A tryptophan near the C terminus marks this site on the DUF3630 domain-containing protein from Gallaecimonas. With neighbouring phenylalanines and a valine, it forms a hydrophobic patch edged by glutamates, across which an 81-residue minibinder lays its first helix. All structures and binding outcomes here are computed, and none has been checked by experiment.

Target sequence: MAFDQDNATLLLPLDTDWERFADDIQPWLARLELTVLRQESGADRHQWWVSFEGTELRLEYEDLSASTWLAAEDDEGLEVLAFLAKWAKLG

Starting binder: SRQQQIEELERQLRLIERDEAFALFRAYLDFKRELRANEAAGEGEEAAQEAKRRAQAEEVEIKAYYGGLAEEVEEEKRRVQ

The predicted pose of the binder on its target:
């Protein structure tokens, strides 16, 4: 996992594609203890809103970069990303 | 094998450490939210001190619980060696 404090993102090491994303992300949602609040998808991306213990984050996937990441929207979300980056490897 | 047993016990210790960290972080987030809610409701220093006392008590309980689990695993690891 790669945490970027300046951009408030946590890059997930998920090897997936647009069609497999919904299935492939499930172990990560469980590992990070995230609840899905809502989902939106475009032709080449997924944008899900997720919650960690009441703190909302965005879960993003893009075909172009073949990347999946979490993004924080406020300072509390940034603290959550830093915590997850440190401890989620152990599960 | 003995080595496999040790490796499994070390895995259990890492999971206990992770679970403790998650529990402590959840308690921390709850505490911060309580402080914000108290401030928004116009509550004063007494409410803040009560929230802090509850958070500190919860932290002690979490550390004791997971510390106990870790001690049990450490004892078993010593027996296997």
């Amino acid at each position: 996992m790669a945490f970027d404090q300046d951009n408030a993102t946590l890059l997930l090491p998920l090897d997936t594609d647009w069609e497999r994303f919904a299935d492939d992300i499930q172990p990560w949602l469980a590992r990070l203890e995230l609840t899905v609040l809502r989902q939106e998808s475009g032709a080449d991306r997924h944008q899900w809103w997720v919650s960690f213990e009441g703190t909302e984050l965005r879960l993003e996937y893009e075909d172009l970069s073949a990347s999946t990441w979490l993004a924080a929207e406020d300072d509390e979300g940034l603290e959550v990303l830093a915590f997850l980056a440190k401890w989620a490897k152990l599960g | 094998s003995r080595q496999q047993q040790i490796e499994e016990l070390e895995r259990q210790l890492r999971l206990i450490e992770r679970d403790e960290a998650f529990a402590l972080f959840r308690a921390y987030l709850d505490f911060k939210r309580e402080l914000r809610a108290n401030e928004a409701a116009g509550e004063g220093e007494e409410a803040a001190q009560e929230a802090k006392r509850r958070a500190q008590a919860e932290e002690v309980e979490i550390k004791a619980y997971y510390g106990g689990l870790a001690e049990e695993v450490e004892e078993e690891k010593r027996r296997v060696q």

In the starting baseline, binder A21, F22 and F25 cover the patch, which includes target F52, V80, F83 and W87. Binder R18 lies at one end, while R26, K32, R33 and R36 form salt bridges with the target's acidic rim.

The first variant combines R18Y and R33N, and predicted affinity falls sharply. It gives up salt bridges to target E33 and E76 along with hydrogen bonds to the target backbone. No reliable pose emerges, and the loss cannot be divided between the substitutions.

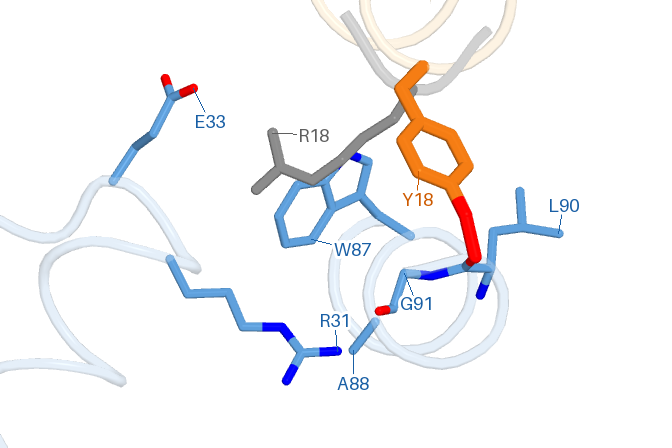
R18Y near target R31, E33 and W87, with the old side chain gray, the new one orange and target residues blue. In every panel, a dashed line is a polar contact in that particular model; a bond that most other predictions lack is treated as absent in the text.

F22I with F25M is predicted to strengthen binding. Isoleucine keeps target F52 and W87 but releases E33, F83 and L84, while methionine keeps V80 and F83 but releases F52. Since less contact serves better, the original pair of rings may have been crowded. Both substitutions enter the baseline.

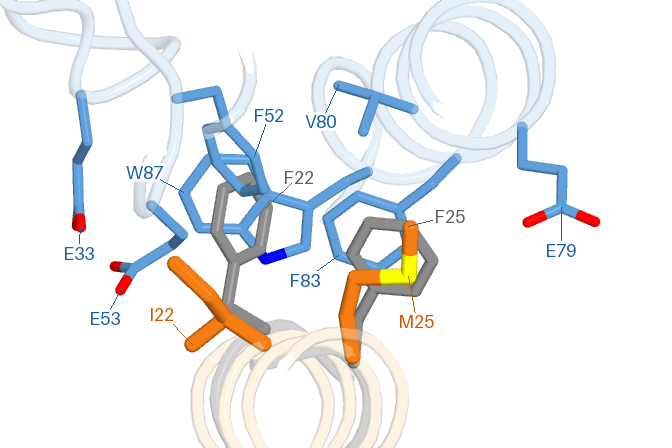
F22I and F25M against target F52, V80, F83 and W87.

M25Y is computed to be strongly unfavorable. Methionine rests on target V80 and F83, whereas the tyrosine variant cannot be placed with confidence. Phenylalanine fitted here at the start, so the likely difficulty is burying a hydroxyl.

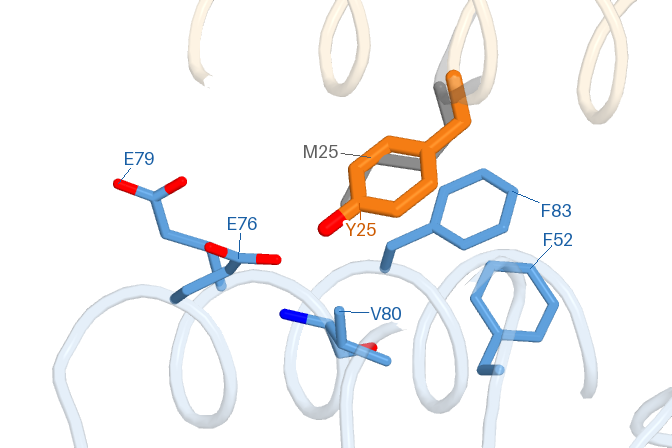
M25Y beside target F52, V80 and F83.

Together, R14D and L29K give a far poorer predicted binder. In the baseline, binder R14 touches the target's terminal G91, and L29 lies against target E76 and V80. One substitution reverses a charge and the other introduces one, but without a dependable pose their effects are unresolved.

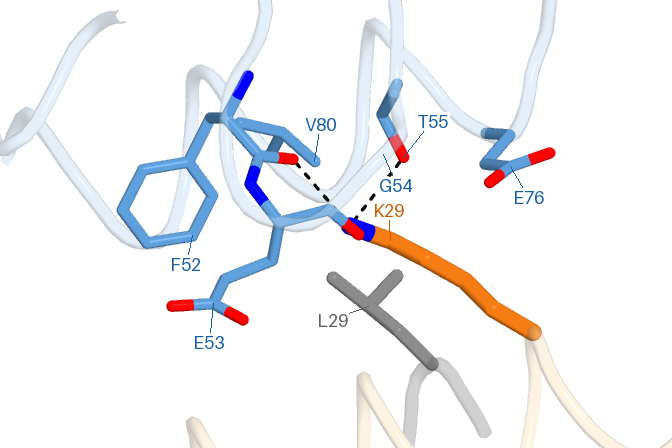
L29K among target T55, E76 and V80.

The reversion I22F leaves predicted affinity about the same. The ring regains target E33, F83 and L84 but loses W87, and binder R26 loses its salt bridge to target E53. Gains and losses may cancel, and the baseline keeps isoleucine.

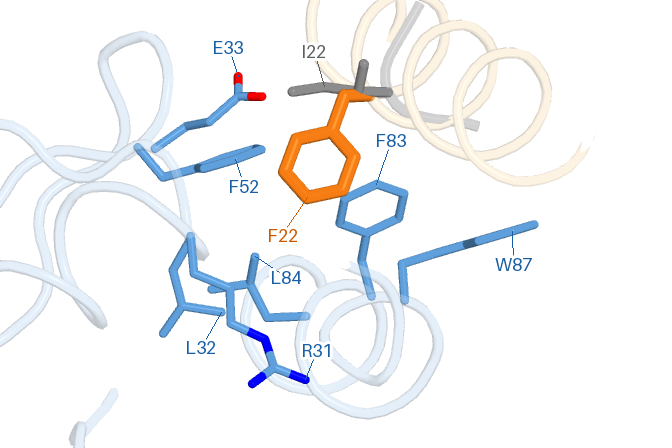
I22F with target E33, F52, F83 and L84.

R18F with I22D is far inferior by the score, and no convincing complex results. Phenylalanine cannot reproduce the arginine's hydrogen bonds to the target backbone, and aspartate would bring a charge against target F52 and W87. Either could be costly.

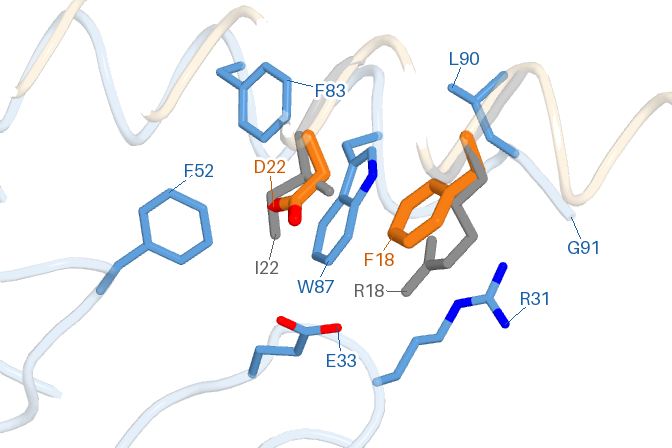
R18F and I22D laid onto the earlier pose, near target R31, F52 and W87.

Predicted affinity falls steeply with R33V and R36Q. Both arginines pair with target E76, and binder R33 also hydrogen-bonds to target T55 and the E53 backbone. The neutral replacements leave the pose uncertain, suggesting that this polar cluster helps locate the helix.

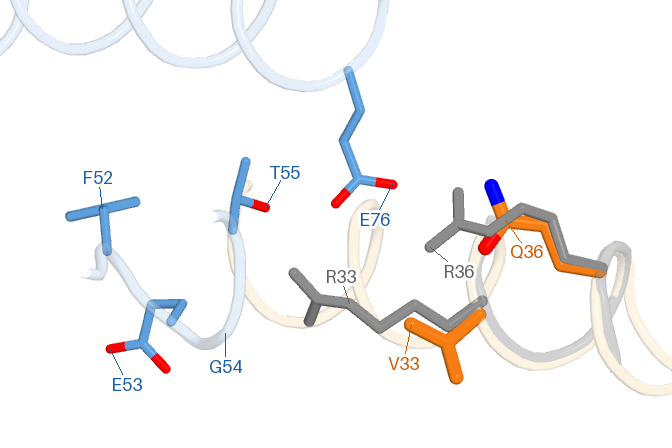
R33V and R36Q superimposed on the earlier pose, beside target E53, T55 and E76.

Combining R18L and I22Y is predicted to weaken binding. Leucine preserves packing against target W87, L90 and G91, but its side chain donates no hydrogen bonds. Tyrosine gains one to target E53, apparently too little to offset the pair's costs.

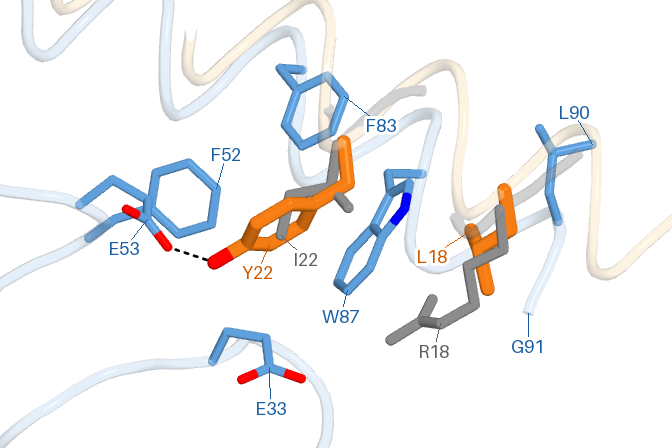
R18L and I22Y alongside target E53, W87 and L90.

The variant carrying M25F and R36M is a much poorer predicted binder. Phenylalanine adds contact with target F52, while methionine at 36 gives up the E76 salt bridge and finds no lasting partner. Binder R18 also loses hydrogen bonds to the backbone of target W87 and L90.

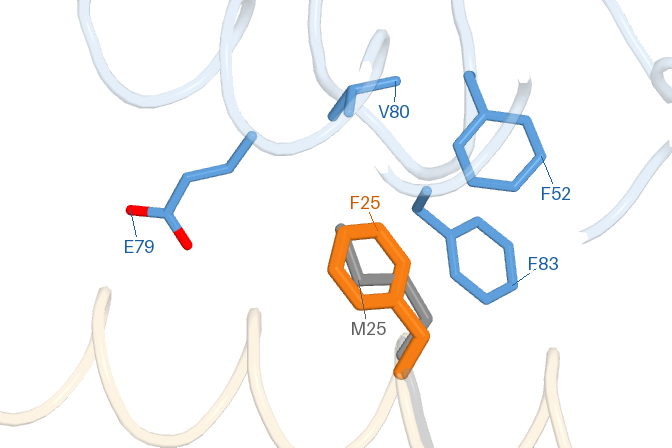
M25F, from the variant with R36M, near target F52, V80 and F83.

With M25F alone, predicted affinity rises, and the substitution joins the baseline. The ring spans target F52, V80 and F83, and binder I22 now reaches F83 too. This points to R36M as the cause of the preceding loss. Binder positions 22 and 25 also appear coupled: methionine is favored at 25 when 22 is phenylalanine, but phenylalanine is favored when 22 is the smaller isoleucine.

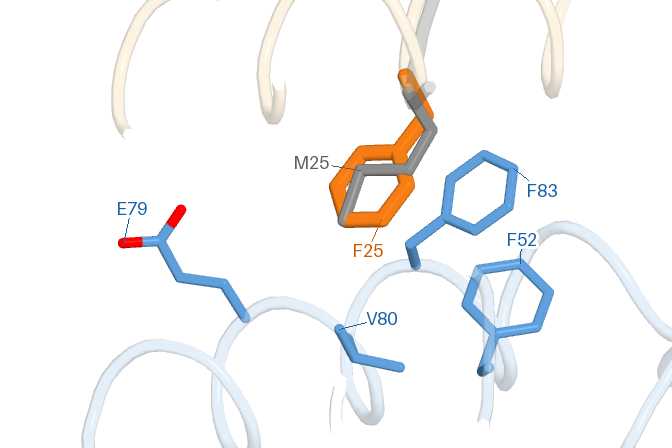
M25F alone, facing target F52, V80 and F83.

R33H is computed to be highly unfavorable. Histidine touches target G54 and hydrogen-bonds to E76, but the salt bridge and the bonds to T55 and the E53 backbone disappear. A shorter, mostly neutral side chain seems unable to link these partners.

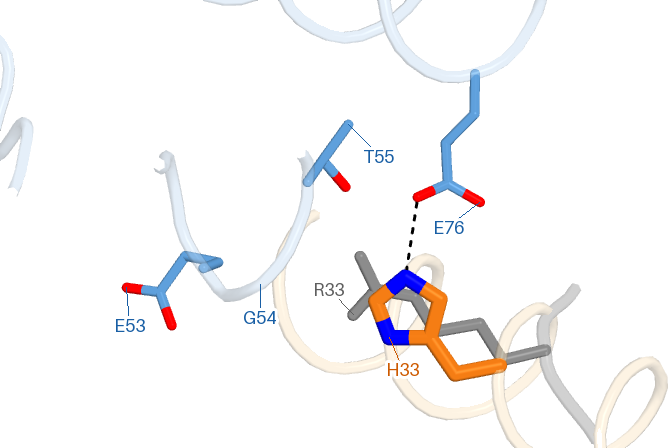
R33H among target E53, G54, T55 and E76.

F25A is predicted to weaken binding greatly. A methyl group replaces the ring that covers target F52, V80 and F83, and the binder has no well-defined placement. The centre of the patch is presumably left unfilled.

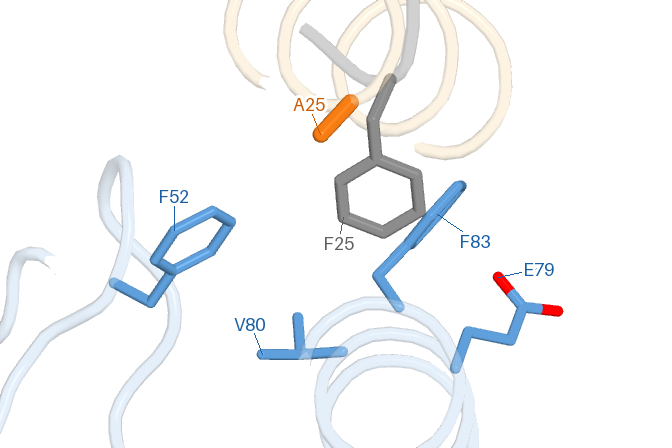
F25A opposite target F52, V80 and F83.

On its own, L29K is far inferior by the score. Leucine leans on target E76, whereas lysine bonds to target T55 and the E53 backbone, the very bonds that binder R33 now loses. The new donor appears to displace an established one.

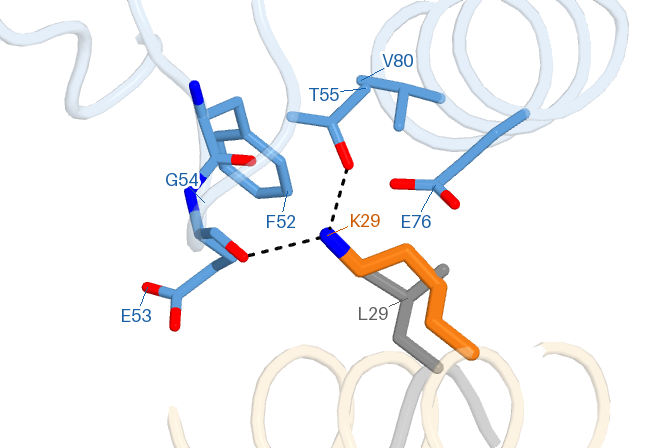
L29K beside target E53, T55 and E76.

R18Y by itself makes predicted affinity fall sharply. Tyrosine meets target W87 and hydrogen-bonds to E33, but forfeits the arginine's bonds to the backbone of target R31, W87 and L90. A hydroxyl probably cannot stand in for the several donors of a guanidinium group.

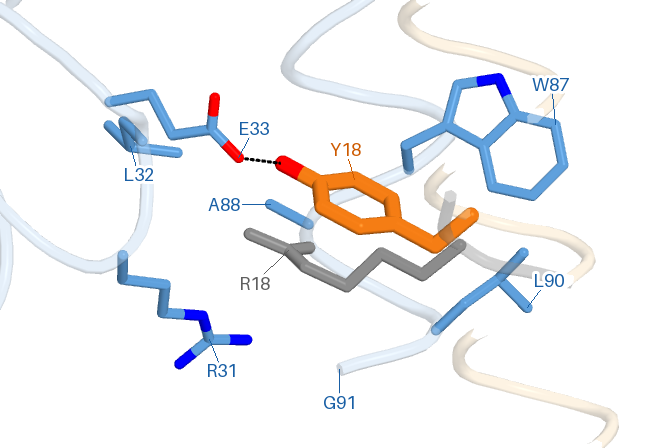
R18Y with target R31, E33, W87 and L90.

A far poorer predicted binder results from R26Y. The arginine forms salt bridges with target E33 and E53, and the tyrosine variant yields no trustworthy pose. Lost charge complementarity is a plausible cause, although the ring's bulk may contribute.

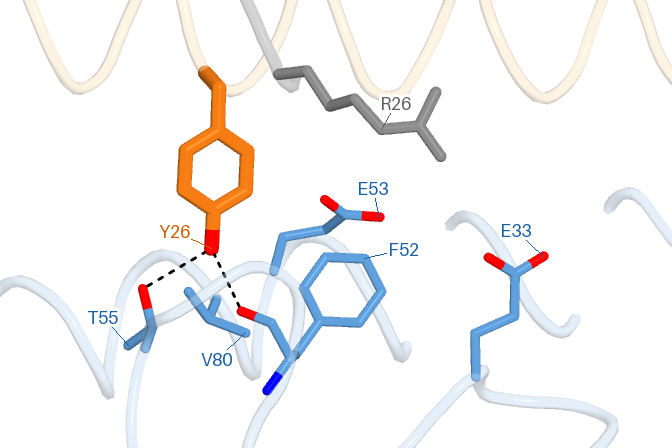
R26Y near target E33, F52 and E53.

R18I is computed to be very unfavorable. Of the arginine's contacts, only packing against target W87 survives, and binder I22 slips away from target F52. Hydrophobic contact seems a poor exchange for hydrogen bonding here.

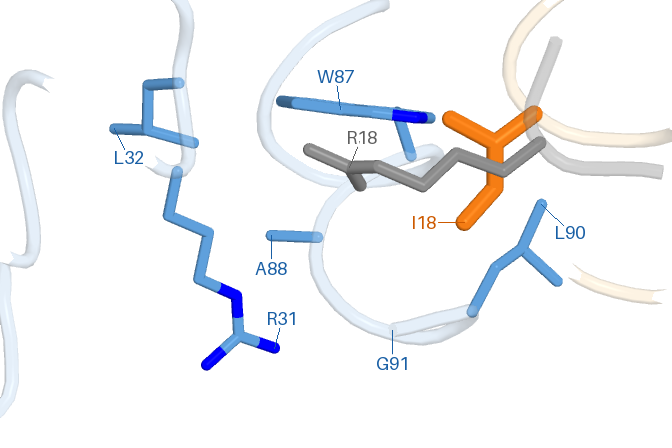
R18I next to target R31, W87 and L90.

A21L is inferior by the score. Leucine keeps alanine's contact with target F83 and adds L90, but binder R14 leaves target G91 and binder R18 stops packing against target R31. The extra bulk may disturb its neighbours.

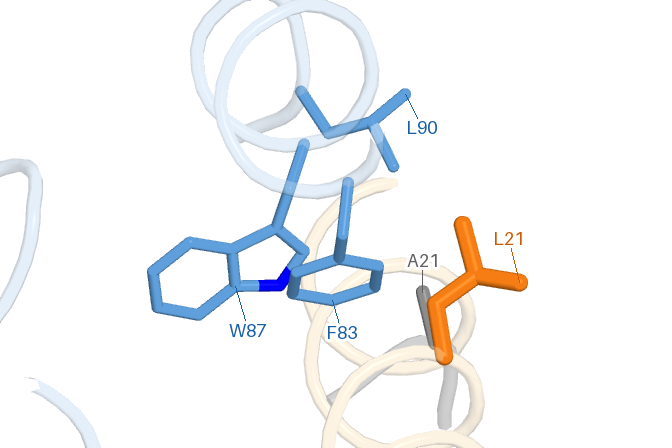
A21L against target F83, W87 and L90.

I22L is predicted to strengthen binding and is carried into the baseline. Leucine retains target F52, F83 and W87 and also reaches E53. Because the two side chains are isomers, the gain may reflect where the chain branches, or leucine's greater preference for a helix.

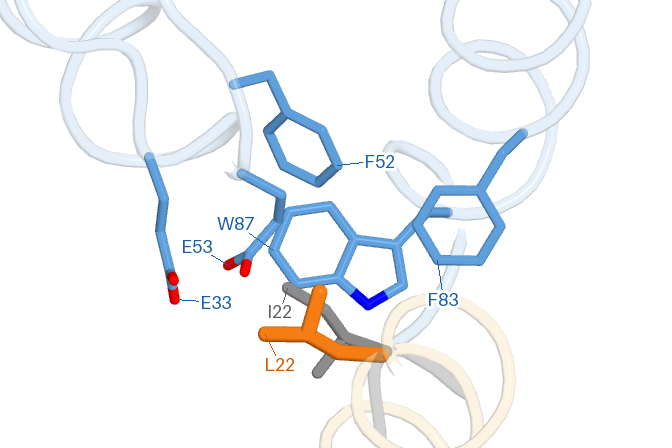
I22L among target F52, E53, F83 and W87.

This variant is the best design overall: SRQQQIEELERQLRLIERDEALALFRAYLDFKRELRANEAAGEGEEAAQEAKRRAQAEEVEIKAYYGGLAEEVEEEKRRVQ

It is a far better predicted binder than the start, with a confidently modelled interface. Because position 25 has returned to phenylalanine, the only net substitution is F22L.

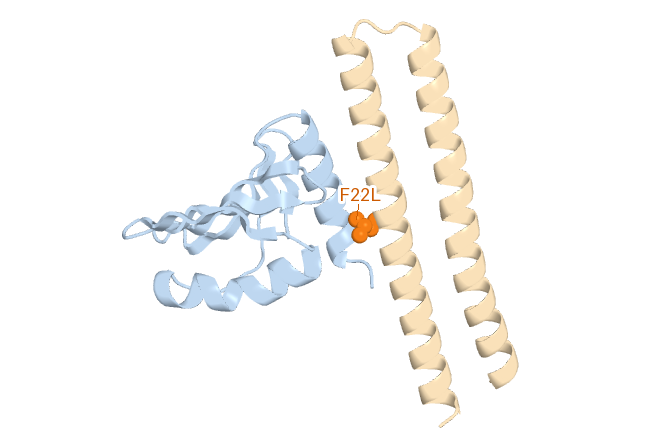
The final complex, with the target pale blue, the binder pale orange and the F22L side chain as orange spheres.

The predictions favor a helix with a closely fitted hydrophobic centre. Binder position 25 takes phenylalanine over target F52, V80 and F83, position 22 takes an aliphatic side chain beside target W87, leucine being the best tried, and position 21 stays small. Around this centre they favor arginines: binder R18 for the target backbone near R31 and L90, R26 for target E53, R33 for the E53 to T55 loop and E76, and R36 for E76 as well. Binder Y28 and K32 engage target E79, though neither is varied. The changes to avoid are replacing those arginines with neutral residues, truncating the ring at 25 or giving it a hydroxyl, and placing a lysine at 29, where it appears to compete with binder R33.